A binder for this site on a DUF7282 domain-containing protein has to solve a problem of mixed chemistry. The surface is made of strands and loops, with nonpolar side chains lying among charged ones and exposed backbone. Covering the nonpolar parts can pay, but any polar group that loses its water needs a new partner.

The target sequence is: MKKHLMTSAFLAATLASGSALAMDNMKVGVWGDNQSVADGTVTAKKVVAEENGWLVVHRTDESGKPGPVVAHAPLRKGKNSDVAAILTEDVKSGDMLMLMLHSEDGGMKTGIFEYTLGAKEDGPIKKDGKLVMKTITAK

The starting design, a 74-residue minibinder, is: MLITLRFRDLATGRIIRVVIDPDAPYNVVMRRGEPYEVITQRDRAGRIIAAWLFRIGADDDDPSNRRTLRRLPN

In silico complex, binder last:
Amino acid sequence: MKKHLMTSAFLAATLASGSALAMDNMKVGVWGDNQSVADGTVTAKKVVAEENGWLVVHRTDESGKPGPVVAHAPLRKGKNSDVAAILTEDVKSGDMLMLMLHSEDGGMKTGIFEYTLGAKEDGPIKKDGKLVMKTITAK
Amino acid sequence: MLITLRFRDLATGRIIRVVIDPDAPYNVVMRRGEPYEVITQRDRAGRIIAAWLFRIGADDDDPSNRRTLRRLPN
């Protein structure tokens, strides 16, 4: 397996460019833990995005379907640590939330969040056919 | 039209005043000699409830390069 990857990519990785140890953290993903949201904030511990985009917080339940959006925060391409999103409505202890990676599909304004449930603008990103997300429960 | 909004910086707890044009497609503010892109969050009524500052030219995730700001009540 890995020997062929090393023959192709490695030289570019010369890496002396200061990216070596951080490369493993560049996998697209959303990381977050169950947490209190009593301060009106929900935080993703880390989000790695391939392009500028959005962290979008959806309500959900045991069905696993994304529900209405209750928070969002902008993401820059690459690693984003401690991404705090401010809730637009009250979320109670026990409520389930999806921390989800969405695209930045350009509207007329860069940095304007335009997603509503089911819309194409700033829609969810999938990797290997799966939403890039993490489900948490509010404490 | 430019407006001044008051925010609490969530990392430091300090109050920050940011001057923006809420109708402009893009806002840049200078803070201590450094340029920051401003991105806002609006509620369903269109009111600005939060903002983020991203230091222009920074390419790492140092918390000082990304600030999350909660709008203070008027």

Every structure and binding outcome here comes from computation, and none from measurement. Each candidate makes one or more swaps in the working design, the best so far, and is compared with it. Swaps are always in the binder.

What happens with D23→E, Y26→I and D60→Q? All sit in binder loops. D23 grazes target K109, while the other two have no steady contact.

Prediction: Computed binding goes up, and this becomes the working design. Q60 lies against target R76 and N80, binder D61 gains backbone hydrogen bonds to target K79 and S81, and binder P63 meets S81. E23 and I26 make no lasting contact. A better-seated loop around position 60 is a plausible cause, though no swap is tested alone.

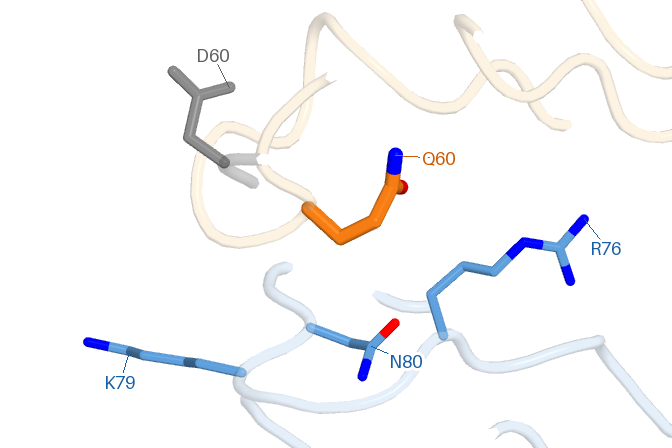
D60→Q near target R76, K79 and N80, with the old side chain in gray, the new one in orange and target residues in blue. In every panel, a dashed line is a polar contact in that particular model; only those that persist from model to model count as bonds in the text.

How does the binder take I49→N, Q60→D and R70→I? I49, on strand 5, brushes target T88, and Q60 rests on target R76 and N80. R70, on strand 6, hydrogen-bonds to the backbone of target D39 and leans on I86.

Prediction: Predicted affinity falls sharply. N49 finds the backbone of target L87, but I70 keeps only the I86 contact, D60 hardly reaches target K79, and binder D61 loses its salt bridge and backbone bond to that lysine. The lost polar links may share the blame.

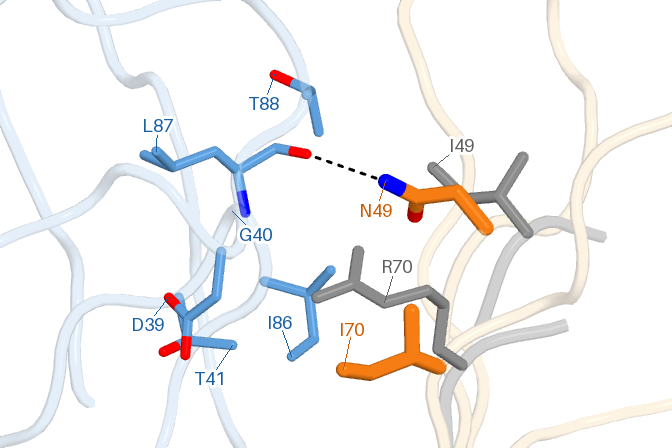
R70→I and I49→N near target D39, I86, L87 and T88.

What about E37→Q? This glutamate on strand 4 forms a salt bridge with target R76.

Prediction: The candidate underperforms in silico. The binder shifts, and Q37 instead touches target F113 and hydrogen-bonds to its backbone. Glutamine has nearly the same shape without the charge, so the attraction to R76 seems to help position the binder.

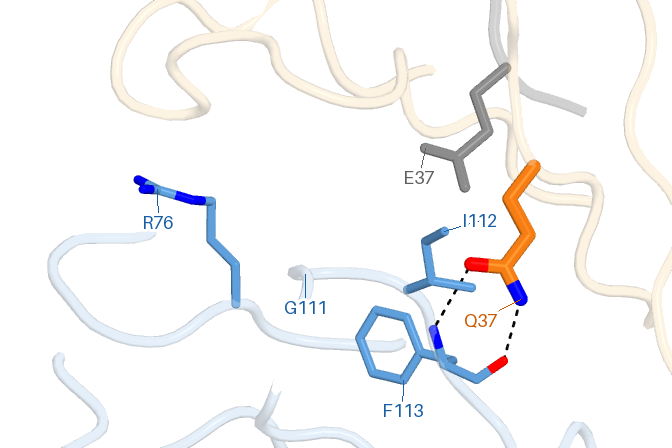
E37→Q with target R76, G111, I112 and F113.

What does W52→H do? The tryptophan, on strand 5, covers target H72, A73 and P74.

Prediction: The swap is predicted to strengthen binding and is carried forward. H52 still touches A73 and P74. Binder I39 now reaches target W54, binder Q41 bonds to the backbone of target H72, and binder A50 meets target I86, although a few loop contacts go. The smaller ring probably lets the neighboring strands settle closer.

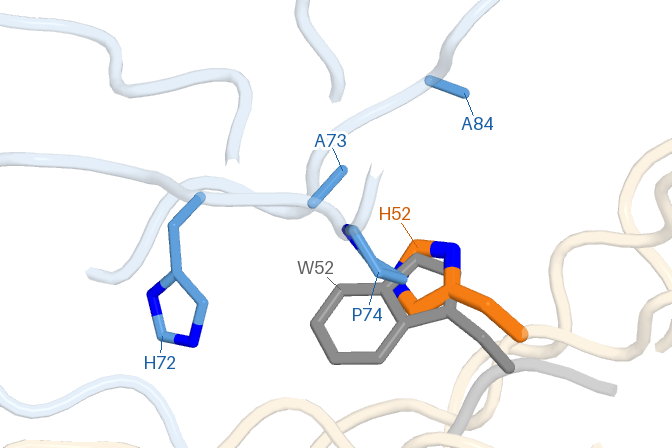
W52→H beside target H72, A73, P74 and A84.

How do F54→Y, Q60→Y and D61→Y fare together? F54, on strand 5, rests on target P74 and R76. Q60 now hydrogen-bonds to the backbone of target K77 and K79, and D61 only skims K79.

Prediction: Computed binding goes down. The tyrosines make new contacts, including hydrogen bonds to the backbone of target P74, K79 and S81. However, binder I39 leaves target W54, and binder R66 loses its bond to target N80. The added bulk may disturb the fit elsewhere.

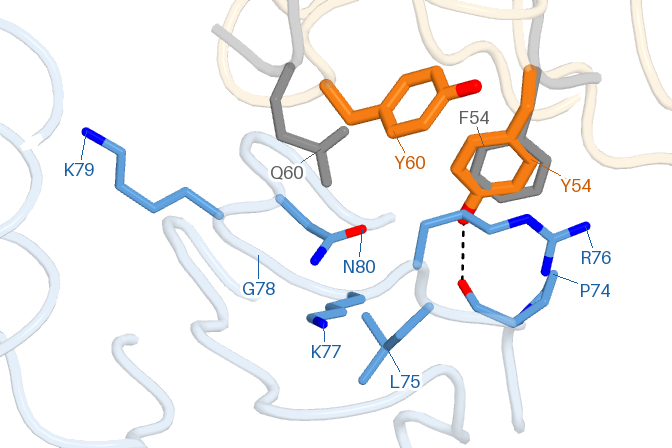
Q60→Y and F54→Y along the target stretch from P74 to N80.

What comes of E37→Y, which puts an aromatic ring in place of the salt-bridge partner of target R76?

Prediction: It is predicted to be very harmful, and the model cannot place the binder with confidence. Tyrosine removes the charge and adds bulk, which may be harder to accommodate than losing the charge alone.

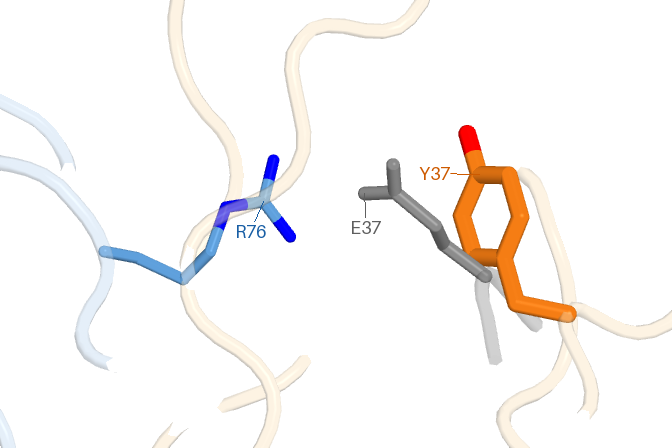
E37→Y near target R76, with the variant laid onto the earlier design's pose.

And if E37→Q comes with T40→Y and D43→S? E37 pairs with target R76, while T40 on strand 4 and D43 in a loop just brush target G111 and T88, respectively.

Prediction: Computed binding holds about level, and the working design stays. Q37 and S43 have no steady partner, and Y40 only grazes the target. The backbone of binder R42 gains a hydrogen bond to target H72. The companion swaps may offset the missing salt bridge, but the contacts do not clearly show how.

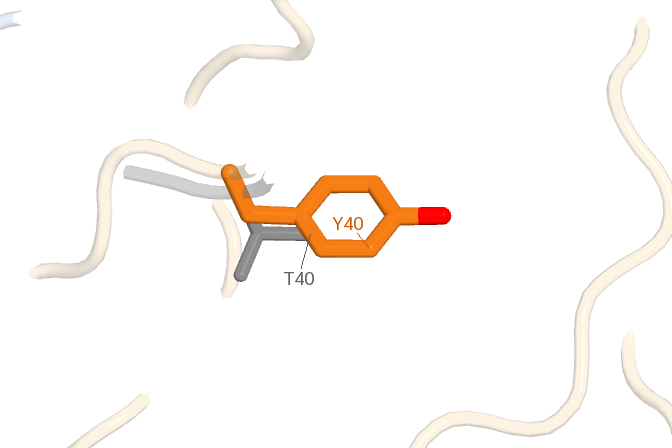
T40→Y, with no target residue close enough to be drawn.

What is the effect of R42→L, H52→I and F54→D? R42, on strand 4, lightly touches target H72. H52 sits on target A73 and P74, and F54 on P74 and R76.

Prediction: The candidate underperforms badly in silico, with no reliable bound arrangement. Both rings over P74 are gone, and one gives way to a charge that would be costly to bury. That is a likely cause, though R42→L may contribute.

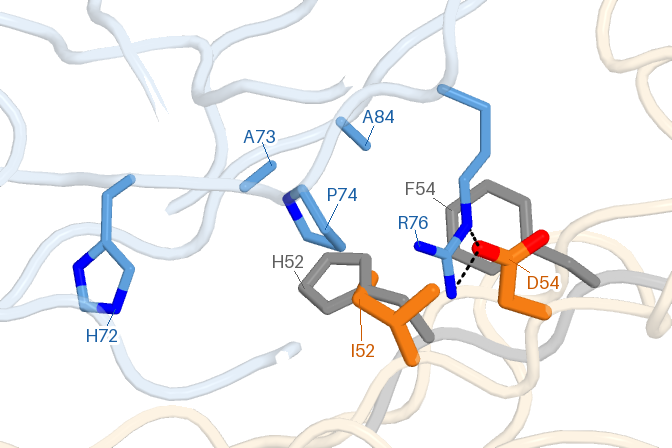
H52→I and F54→D near target H72, A73, P74 and R76.

Where do E23→K, F54→S and R70→K lead? E23 grazes target K109, F54 covers target P74 and R76, and R70 links the backbone of target D39 with I86.

Prediction: Predicted affinity falls. K70 keeps the arginine's contacts, and K23 has no steady partner. S54 bonds to R76 through its backbone but leaves P74, while binder Q41 and Q60 lose hydrogen bonds. The missing ring is a reasonable suspect, since aromatic faces stack well on proline.

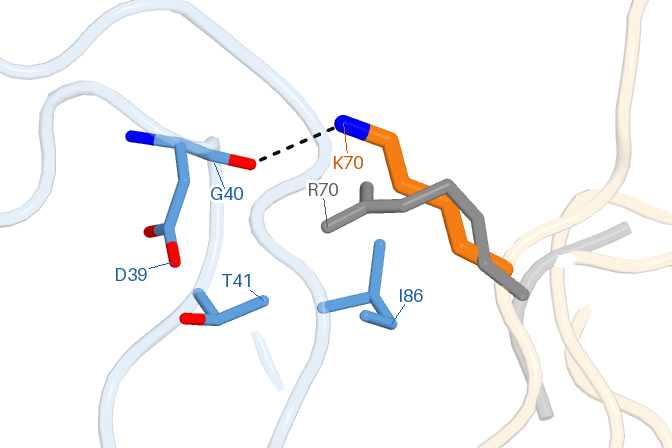
R70→K near target D39, G40, T41 and I86.

How about I49→K, Q60→K and D61→S? I49 skims target I86 and T88, Q60 bonds to the backbone of target K77 and K79, and D61 brushes K79.

Prediction: Together they are predicted to weaken binding greatly, and no trustworthy complex emerges. Adding lysines and removing an acid makes the binder more positive, which may suit the basic target loop poorly. A charge beside nonpolar I86 could also be responsible.

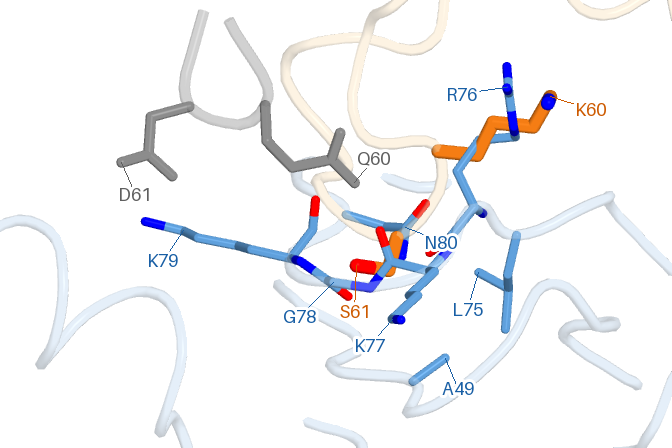
Q60→K and D61→S near target R76, K77 and K79, with the variant laid onto the earlier design's pose.

What follows from E37→N, a shorter, neutral side chain where glutamate pairs with target R76?

Prediction: Computed binding drops. N37 finds no steady contact, and binder Q60 loses its bond to the backbone of target K79. As with the lone glutamine swap, an amide appears to be a poor substitute for the charge.

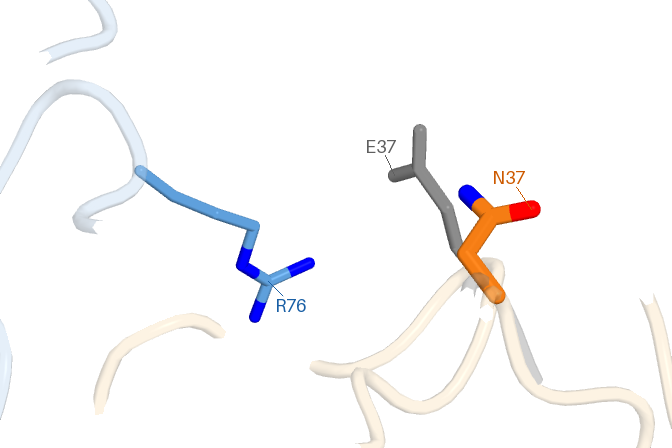
E37→N near target R76.

What do Q41→E, I49→V and R70→N bring? Q41, on strand 4, touches target H72 and hydrogen-bonds to the backbone of H72 and I86. I49 grazes target I86 and T88, and R70 holds the backbone of target D39 and rests on I86.

Prediction: Predicted affinity falls steeply, and the binder's placement is uncertain. Glutamate cannot donate hydrogen bonds as glutamine does, and asparagine lacks arginine's reach. Either could undo these backbone links.

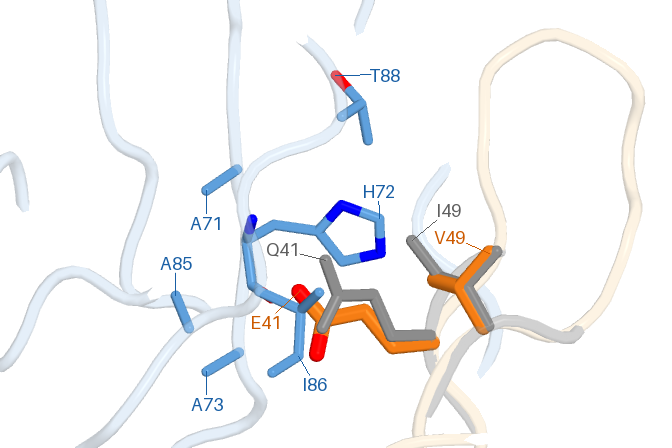
Q41→E and I49→V near target H72, I86 and T88, with the variant laid onto the earlier design's pose.

How does the combination E23→K, F54→D and R70→H behave? The original residues brush target K109, cover target P74 and R76, and contact target D39 and I86, respectively.

Prediction: It is predicted to be strongly harmful, leaving no dependable model of the complex. Aspartate at 54 again accompanies a large loss, despite the positive R76 nearby, suggesting that nonpolar cover matters more there than charge. The other swaps cannot be cleared.

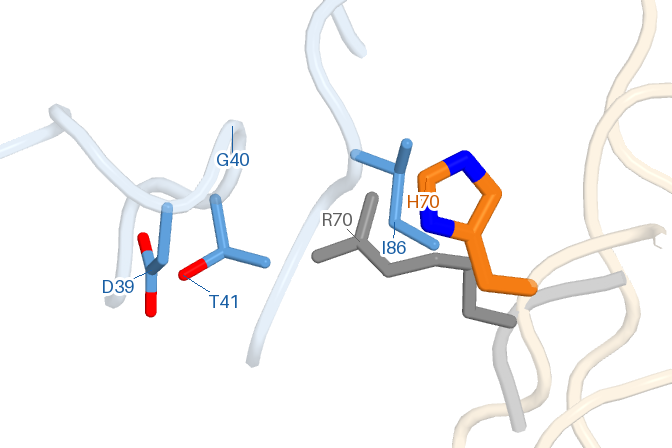
R70→H near target D39, G40, T41 and I86.

What changes with P25→G? This loop proline lightly touches target K109, T110 and G111.

Prediction: The candidate outperforms in silico and becomes the working design. G25 itself only skims target T110, G111 and I112. However, the backbone of binder E23 now bonds to target K109, binder R42 rests on target I112, and binder Q60 meets target G78. Removing the rigid ring probably lets the loop adapt to the target.

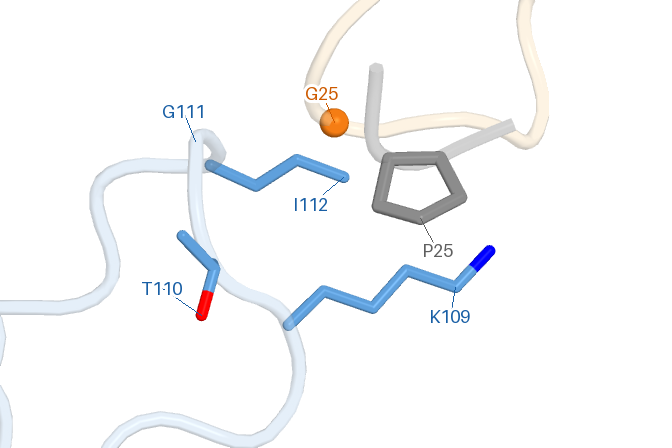
P25→G beside target K109, T110, G111 and I112.

What is the result of I39→K? The isoleucine, on strand 4, nestles against target W54, P74 and G111.

Prediction: The swap is predicted to weaken binding. K39 keeps P74 and forms a salt bridge with target E104, but gives up W54 and G111. The salt bridges from binder E37 to target R76 and from binder D61 to target K79 also disappear. The new ion pair apparently cannot repay these losses.

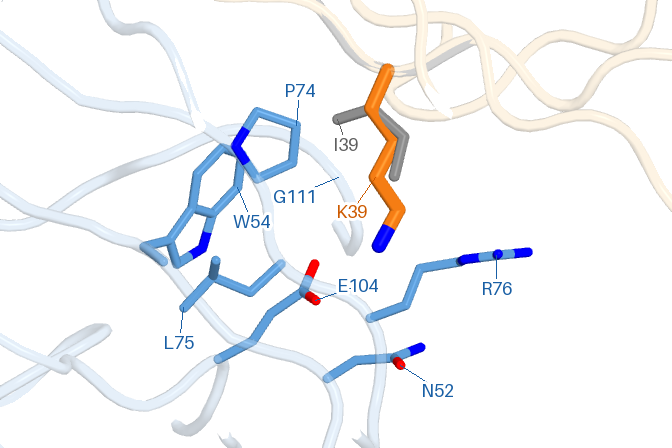
I39→K among target W54, P74, E104 and G111.

What happens with M30→E, on strand 3, where the methionine has no steady target contact?

Prediction: The swap is predicted to be harmless but brings no gain, so it is not kept. E30 also stays clear of the target, which likely explains the tolerance.

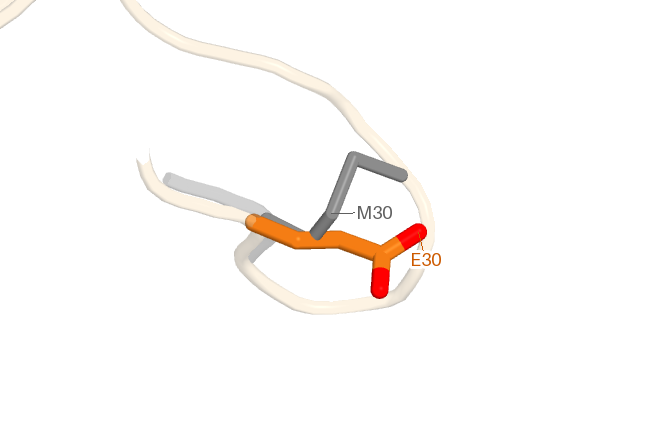
M30→E, with no target residue near enough to be drawn.

How does Q60→R fare? The glutamine bonds to the backbone of target K77 and K79 and lies against G78.

Prediction: Computed binding is about unchanged, and the working design stays. R60 merely brushes K79, and binder D61 loses its salt bridge to that residue. These exposed links may be worth little, since water can replace them.

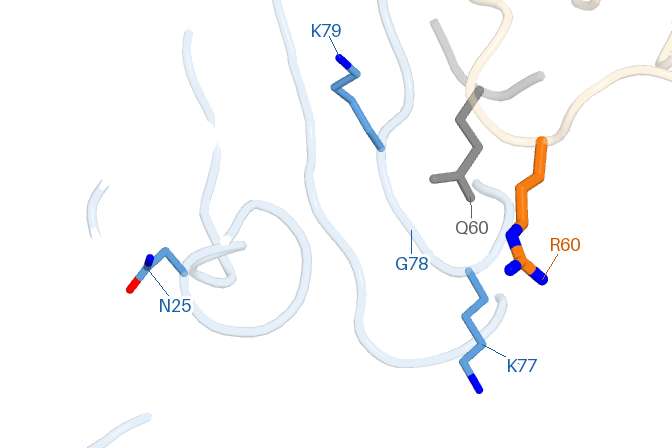
Q60→R near target K77, G78 and K79.

The best design overall is the one that emerges from P25→G, also carrying D23→E, Y26→I, W52→H and D60→Q. It far outperforms the start in silico, and its interface is modelled with confidence.

Its sequence is: MLITLRFRDLATGRIIRVVIDPEAGINVVMRRGEPYEVITQRDRAGRIIAAHLFRIGADQDDPSNRRTLRRLPN

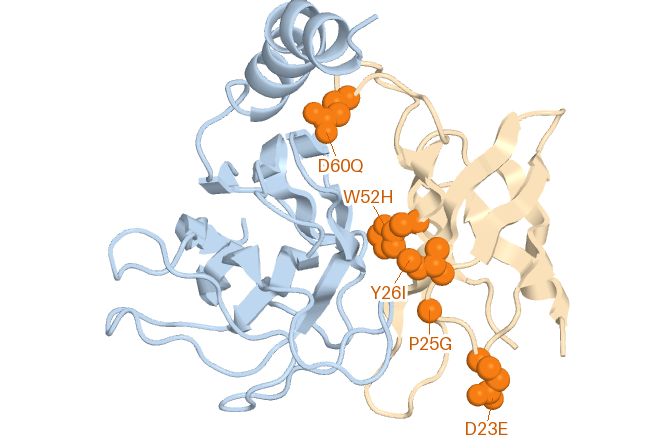
The whole final complex, with the target in pale blue, the binder in pale orange and side chains that differ from the start as orange spheres.

The predictions favor a binder that covers target P74 and its neighbors with well-fitted side chains: nonpolar isoleucine at 39 against target W54, compact histidine rather than tryptophan at 52, and probably phenylalanine at 54. They also favor glutamate at 37 facing target R76, and glycine rather than proline at 25, beside the target loop from K109 to I112.

Around this center, binder Q41, R66 and R70 donate hydrogen bonds to the target backbone, binder I49 and A50 cover target I86, and binder T68 rests on target A84. None is tested alone, so retaining them is a cautious choice. Position 60 accepts glutamine or arginine, and position 30 tolerates an acid. The predictions argue against lysine at 39, a neutral replacement at 37 on its own and, less certainly, an acid at 54 or 41 or a short side chain at 70.